# Substitutions in a minibinder against a VbhA antitoxin domain protein

The starting design was an 87-residue helical minibinder, modelled against an antitoxin VbhA domain-containing protein from Pseudomonadaceae.

Target: MTGTQVRQQLLEAEARTWLRKGYTSPERIEELREFIGKKRGSAAVEQLVEEMRRQWGRRRDWLTPGGDGA

Starting binder: EIIAILRIILKAIERAIAVPPLSEEGRKLIKYVIKEIVRQFFGDEEDEEDLFGLDEDDEILIEIARDVLKELARALRRKIRAEERSQ

Predicted starting complex, target first:
Amino acid sequence: MTGTQVRQQLLEAEARTWLRKGYTSPERIEELREFIGKKRGSAAVEQLVEEMRRQWGRRRDWLTPGGDGA
Amino acid sequence: EIIAILRIILKAIERAIAVPPLSEEGRKLIKYVIKEIVRQFFGDEEDEEDLFGLDEDDEILIEIARDVLKELARALRRKIRAEERSQ
Repeated sequence: MTGTQVRQQLLEAEARTWLRKGYTSPERIEELREFIGKKRGSAAVEQLVEEMRRQWGRRRDWLTPGGDGA
Repeated sequence: EIIAILRIILKAIERAIAVPPLSEEGRKLIKYVIKEIVRQFFGDEEDEEDLFGLDEDDEILIEIARDVLKELARALRRKIRAEERSQ
């Protein structure tokens, strides 16, 4: 795995993790922007939110009911 | 080699997730693994302690990081298995 592949894997995984925690509404996303923006800067937060939008659109592929083991 | 690096990172992740994430040891192991990932895959060109913003021991960020590492571990296991079968 290259550094680019690892960086993308981490971004995608983080996006999915925030979505699993319920950050799926505009109000919750704004909380995330403020929180992450303070810690990681505006470029990082916009990259994360954009990835969250992409992962939400494909949630059928990764947001499965627990216990399917697949 | 590449597989050796992947095994080292995978073992470090496995140790970190075996400990409660909000314990003092769990927090330290998670931060250590993240630093090692940065060093191995990103070099020293950035101080990536801010990869998740973990300077402050925020509980939510520690939990986020741990779950991200779990997903990375799955990807690493798949990659290692694929490489071993092709050899």

The binder's third helix ran along the target from Met1 to Trp18 and Phe35, with acidic side chains meeting target Arg16, Arg20 and Lys21. Its second helix set two phenylalanines beside target Val6, and the connecting loop reached target Lys39 and Arg40. All structures and binding changes here were computed, not measured.

## Step 1: F41S, L51E, D67S

Binder Phe41 rested on target Val6, Leu51's backbone hydrogen-bonded to target Arg40, and Asp67 touched target Thr17. Predicted affinity went sharply down. Both serines kept their partners, but Glu51 only grazed Arg40, and binder Phe42 lost target Gly3 and Val6. Removing the ring may have loosened that corner.

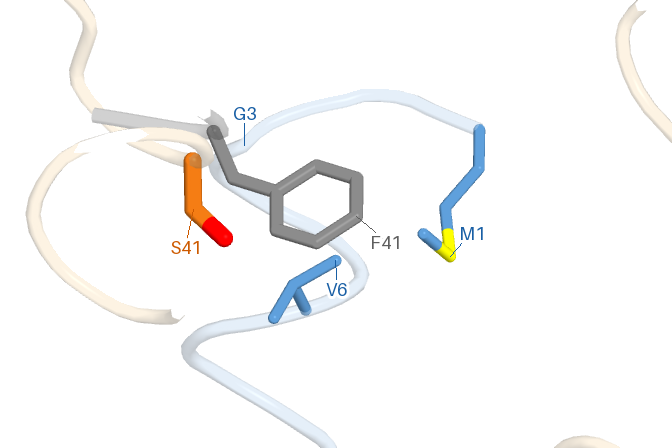
F41S beside target Met1, Gly3 and Val6, with the old side chain gray, the new one orange and target residues blue. Here and below, any dashes link polar atoms that lie close in one sampled model; some don't hold up in repeat predictions, and the text doesn't count them.

## Step 2: F42Q, D58L, L61W, K79T

Binder Phe42 covered target Gly3, Val6, Arg7 and Leu10. Asp58 and Leu61 shared target Phe35 and Lys39, and Lys79 touched target Met1. The substitutions were predicted to weaken binding greatly. No reliable pose emerged, so lost packing or crowding by tryptophan remained guesses.

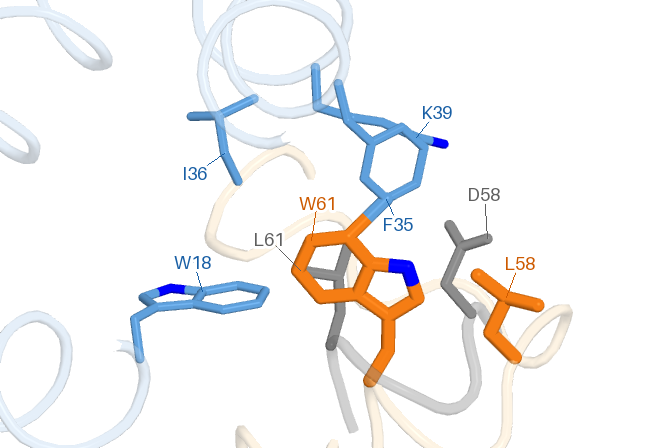
L61W and D58L with target Trp18, Phe35, Ile36 and Lys39.

## Step 3: F42Y, D50N, F52A, L61V

Besides the Phe42 patch, this involved binder Asp50 near target Arg40, Phe52 on target Glu14, and Leu61 on target Trp18, Phe35 and Lys39. In modelled binding, the variant was far inferior to the baseline. Tyr42 kept only target Arg7 and Leu10, and Val61 only Phe35. New backbone hydrogen bonds apparently could not offset the thinner packing.

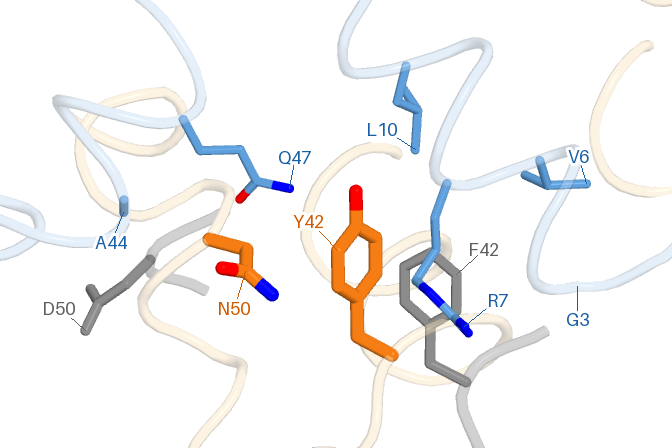
F42Y and D50N with target Gly3, Val6, Arg7, Leu10, Ala44 and Gln47.

## Step 4: I37D, G53R, L76Y

These binder residues made only glancing contacts: Ile37 with target Val6 and Leu10, Gly53 with target Lys39 and Arg40, and Leu76 with target Met1. Computed affinity fell steeply, with no dependable pose. An acid beside nonpolar residues and an arginine beside positive charges were both plausible liabilities.

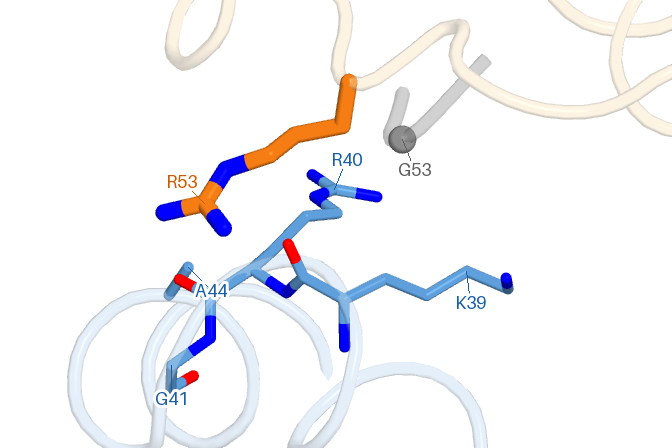
G53R, overlaid on the earlier pose, near target Lys39 and Arg40.

## Step 5: F42M, I64K, E71W

Binder Phe42 changed along with Ile64, which lay against target Thr17, Trp18 and Lys21, and Glu71, which paired with target Arg16 and Arg20. The set was predicted to weaken binding severely. Placement was uncertain, but adding a lysine and removing an acid probably suited this basic surface poorly.

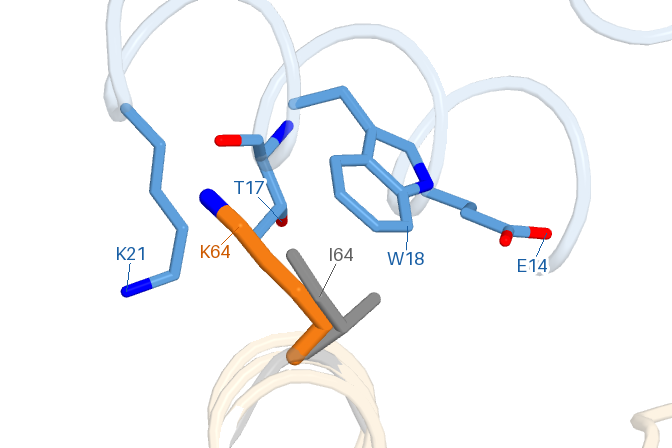
I64K, overlaid on the earlier pose, with target Glu14, Thr17, Trp18 and Lys21.

## Step 6: L51Y, D67N, R85A

Binder Leu51 held target Arg40 through its backbone, Asp67 met target Thr17, and Arg85 had no steady partner. For predicted binding, the variant was inferior to the baseline. Tyr51 reached target Leu10 and Asn67 kept Thr17, while binder Asp58 left target Phe35. These shifts did not single out a cause.

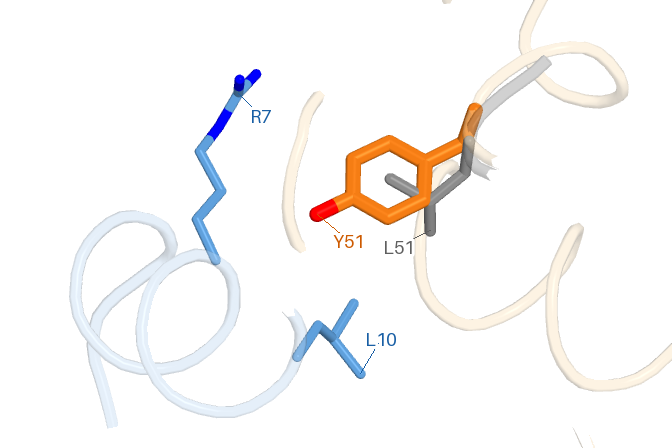
L51Y with target Arg7 and Leu10.

## Step 7: F52M, E56S, L61F, E63F

Binder Phe52 touched target Glu14, Glu56 brushed target Lys39, Leu61 sat against target Trp18 and Phe35, and Glu63 paired with target Lys21. Predicted affinity dropped a long way. Phe61 added target Ile36, but Phe63 found no partner. Losing two acids may have outweighed the extra packing.

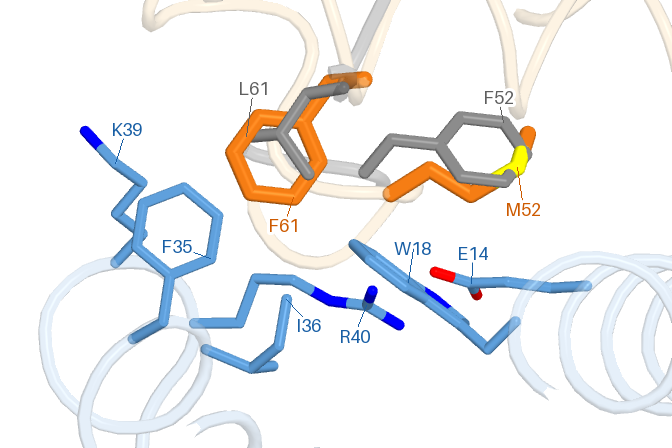
L61F and F52M with target Glu14, Trp18, Phe35, Ile36, Lys39 and Arg40.

## Step 8: E46Q, F52L, E56G, E71F

Binder Glu46 had no steady contact, Phe52 met target Glu14, Glu56 skimmed target Lys39, and Glu71 bridged target Arg16 and Arg20. These substitutions greatly weakened modelled binding. Leu52 retained Glu14, whereas Phe71 touched only target Ala13. With little else changing, the missing salt bridges were the likeliest explanation.

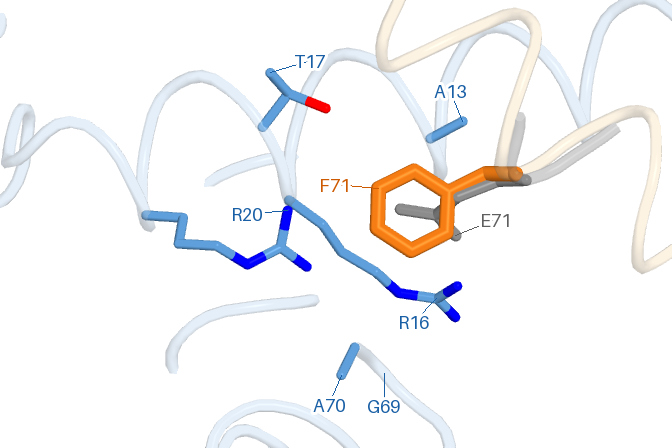
E71F with target Ala13, Arg16, Thr17 and Arg20.

## Step 9: F42E, F52D, A75Y

Binder Phe42 covered the patch around target Val6, Phe52 lay on target Glu14, and Ala75 scarcely reached target Gln9. The variant was expected to bind far less well than the baseline. Glu42 kept only target Arg7, now with a salt bridge, Asp52 disengaged, and Tyr75 met Gln9. Trading rings for acids probably sacrificed too much nonpolar contact.

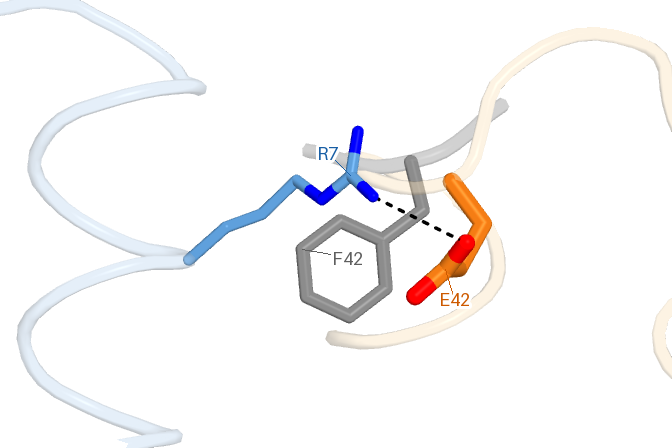
F42E beside target Arg7, with the old binder overlaid on the new pose.

## Step 10: F52R, E63I, D67E, E71D

Binder Phe52, Glu63 and Asp67 contacted target Glu14, Lys21 and Thr17, respectively, and Glu71 held target Arg16 and Arg20. Computed affinity was heavily down. Arg52 lost contact, Ile63 could not form a salt bridge, and Asp71 paired with Arg16 alone, perhaps being too short to span both arginines.

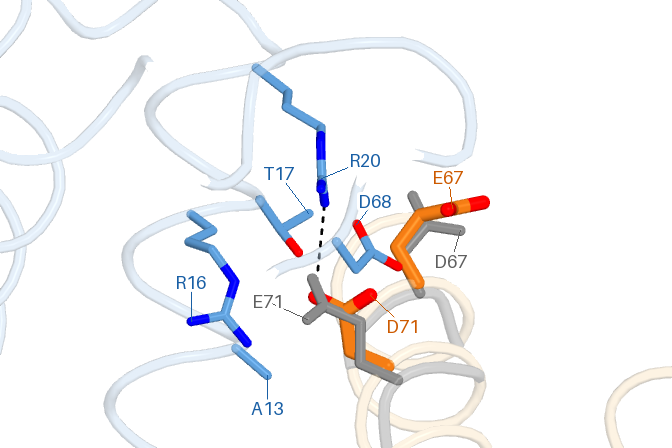
E71D and D67E with target Ala13, Arg16, Thr17 and Arg20.

## Step 11: F42L, L72F, K79Q

Binder Phe42 covered target Gly3, Val6, Arg7 and Leu10, Leu72 just reached that same leucine, and Lys79 touched target Met1. The substitutions were predicted to strengthen binding, and all three entered the baseline.

Leu42 gave up target Leu10, but Phe72 now lay against it and against target Met1 and Val6. Gln79 kept Met1. In effect, a ring moved from the second helix to the third, plausibly covering the nonpolar patch better, although no substitution was tested alone.

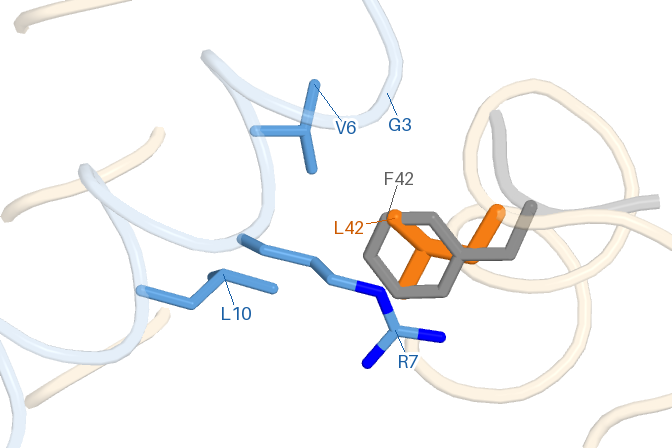
F42L with target Gly3, Val6, Arg7 and Leu10.

## Step 12: E56M, I60H, L61A, A75R

In this baseline, binder Glu56 paired with target Lys39, Ile60 and Leu61 covered target Trp18 and Phe35, and Ala75 grazed target Gln9. In predicted binding, the variant was far inferior. Positions 56, 60 and 61 all disengaged. Arg75 gained a salt bridge to target Glu12 but approached the like-charged target Arg16. Lost packing on the aromatic pair probably mattered.

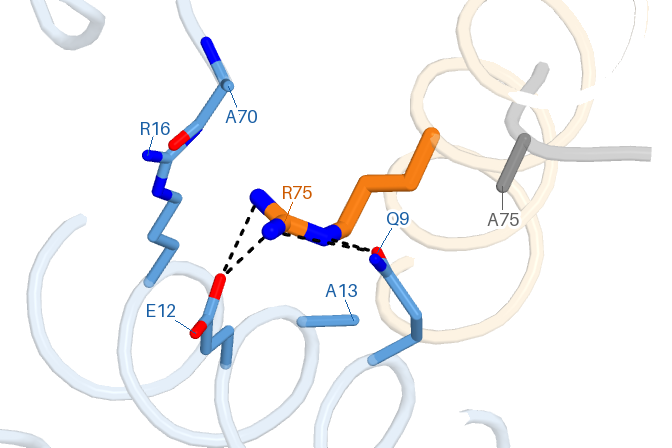
A75R with target Gln9, Glu12, Arg16 and Ala70.

## Step 13: L42E, F52V, D58S, L61F

Binder Leu42 touched target Gly3, Val6 and Arg7, Phe52 met target Glu14, Asp58 paired with target Lys39, and Leu61 covered target Trp18 and Phe35. Modelled affinity went down sharply. Phe61 again added Ile36 on the target, but Glu42 lost Val6 and Ser58 held nothing. Those losses may have dominated.

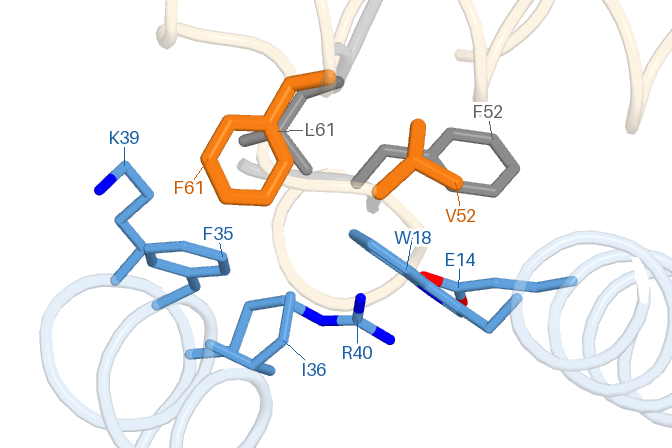
L61F and F52V with target Glu14, Trp18, Phe35, Ile36, Lys39 and Arg40.

## Step 14: V38G, L51Y, I64V, A75Y

Binder Val38 had no steady target contact, and Leu51's backbone bonded to target Arg40. Ile64 lay among target Glu14, Thr17, Trp18 and Lys21, while Ala75 hardly touched target Gln9. This set strengthened predicted binding and was carried forward whole.

Tyr51 reached target Leu10, and Tyr75 covered target Met1 and Gln9. Binder Leu6 and Phe41 also closed on Met1. Val64 gave up only Glu14, and Gly38 made no contact. Fuller packing around the target's N-terminus was a plausible reason. However, each tyrosine had appeared in a losing variant (steps 6 and 9), so the accompanying substitutions evidently mattered.

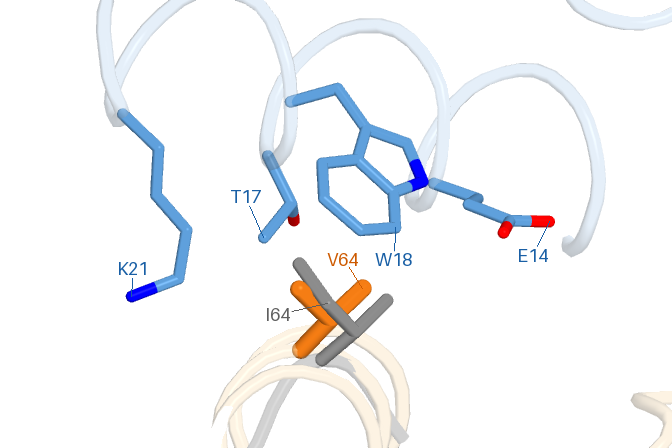
I64V with target Glu14, Thr17, Trp18 and Lys21.

## Step 15: L6G, F41E, L61I

Binder Leu6 and Phe41 shared target Met1, Phe41 also met target Val6, and Leu61 touched target Trp18, Phe35 and Lys39. Computed binding was far inferior to the baseline's. Ile61 kept the same partners, but Gly6 and Glu41 both lost Met1, pointing to that end as the likely problem. Glycine may also have destabilized the first helix.

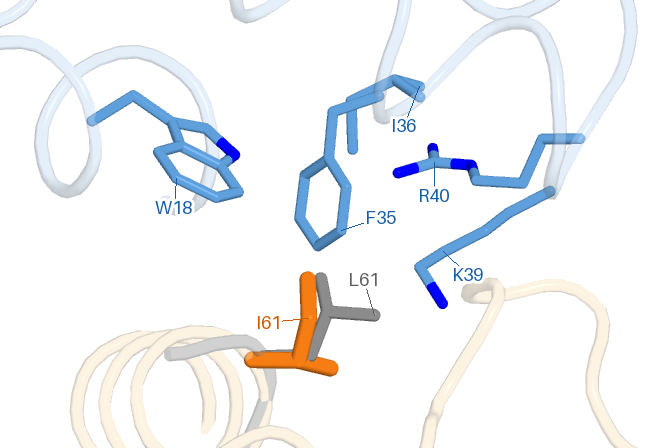
L61I with target Trp18, Phe35, Ile36, Lys39 and Arg40.

## Step 16: G53Y, I60H, E63D

Binder Gly53 skirted target Lys39 and Arg40, Ile60 rested on target Trp18, and Glu63 paired with target Lys21. Predicted affinity fell greatly. Asp63 kept its salt bridge, but His60 only brushed target Tyr23. Tyr53 met Lys39, which lost its pairing with binder Asp58. A disturbed loop and poorer cover of Trp18 could both have contributed.

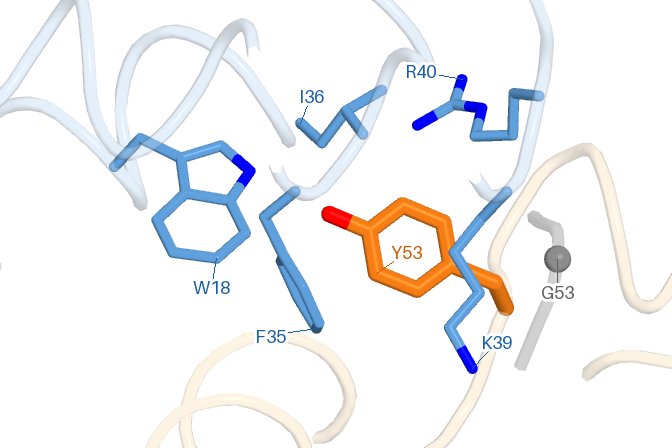
G53Y with target Trp18, Phe35, Ile36, Lys39 and Arg40.

## Step 17: F41V, F52H, D67N, E71R

Binder Phe41 touched target Met1 and Val6, Phe52 met target Glu14 and Arg40, Asp67 met target Thr17, and Glu71 bridged target Arg16 and Arg20. The substitutions were predicted to weaken binding severely. No trustworthy pose resulted, though an arginine facing two target arginines would likely be repelled.

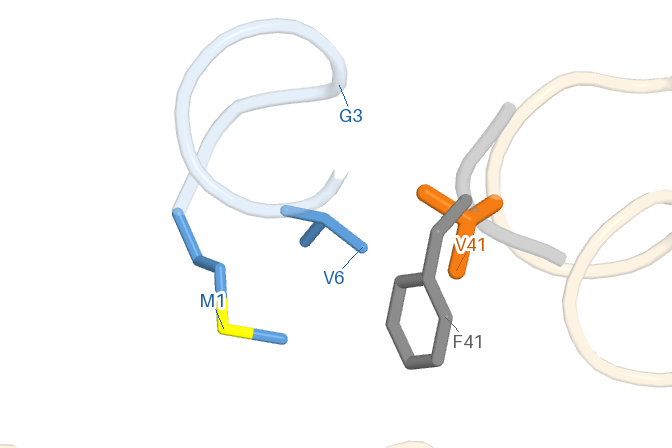
F41V, overlaid on the earlier pose, with target Met1, Gly3 and Val6.

## The final design and what the target wanted

The best design came from step 14 and carried V38G, F42L, L51Y, I64V, L72F, A75Y and K79Q. It was predicted to bind better than the start, with a confidently modelled interface.

Final binder: EIIAILRIILKAIERAIAVPPLSEEGRKLIKYVIKEIGRQFLGDEEDEEDYFGLDEDDEILIEVARDVLKEFARYLRRQIRAEERSQ

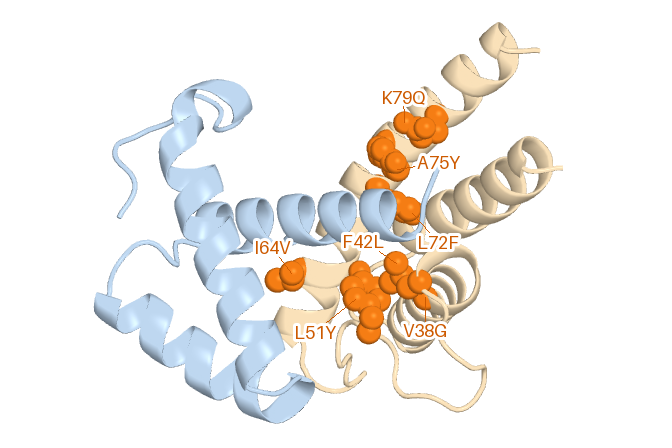
The final complex, with the target pale blue, the binder pale orange and side chains differing from the start as orange spheres.

Because substitutions always came in groups, the preferences at single positions were inferences. The predictions favored broad nonpolar cover of target Met1, Val6 and Leu10, supplied by binder Leu6, Phe41, Leu42, Tyr51, Phe72 and Tyr75. Around target Trp18 and Phe35, they favored aliphatic side chains: binder Ile60, Leu61 and Val64. Every variant that replaced Leu61, or Phe52 in the binder's loop, fared much worse.

They also favored acids facing the target's basic residues: binder Asp55 and Asp58 at target Lys39, Glu63 at target Lys21, and a glutamate at 71, long enough to reach both target Arg16 and Arg20. The changes to avoid, by these predictions, were polar or charged replacements at binder positions 41, 42, 60 and 64, and giving up the acids at 58, 63 or 71, even when new contacts appeared elsewhere.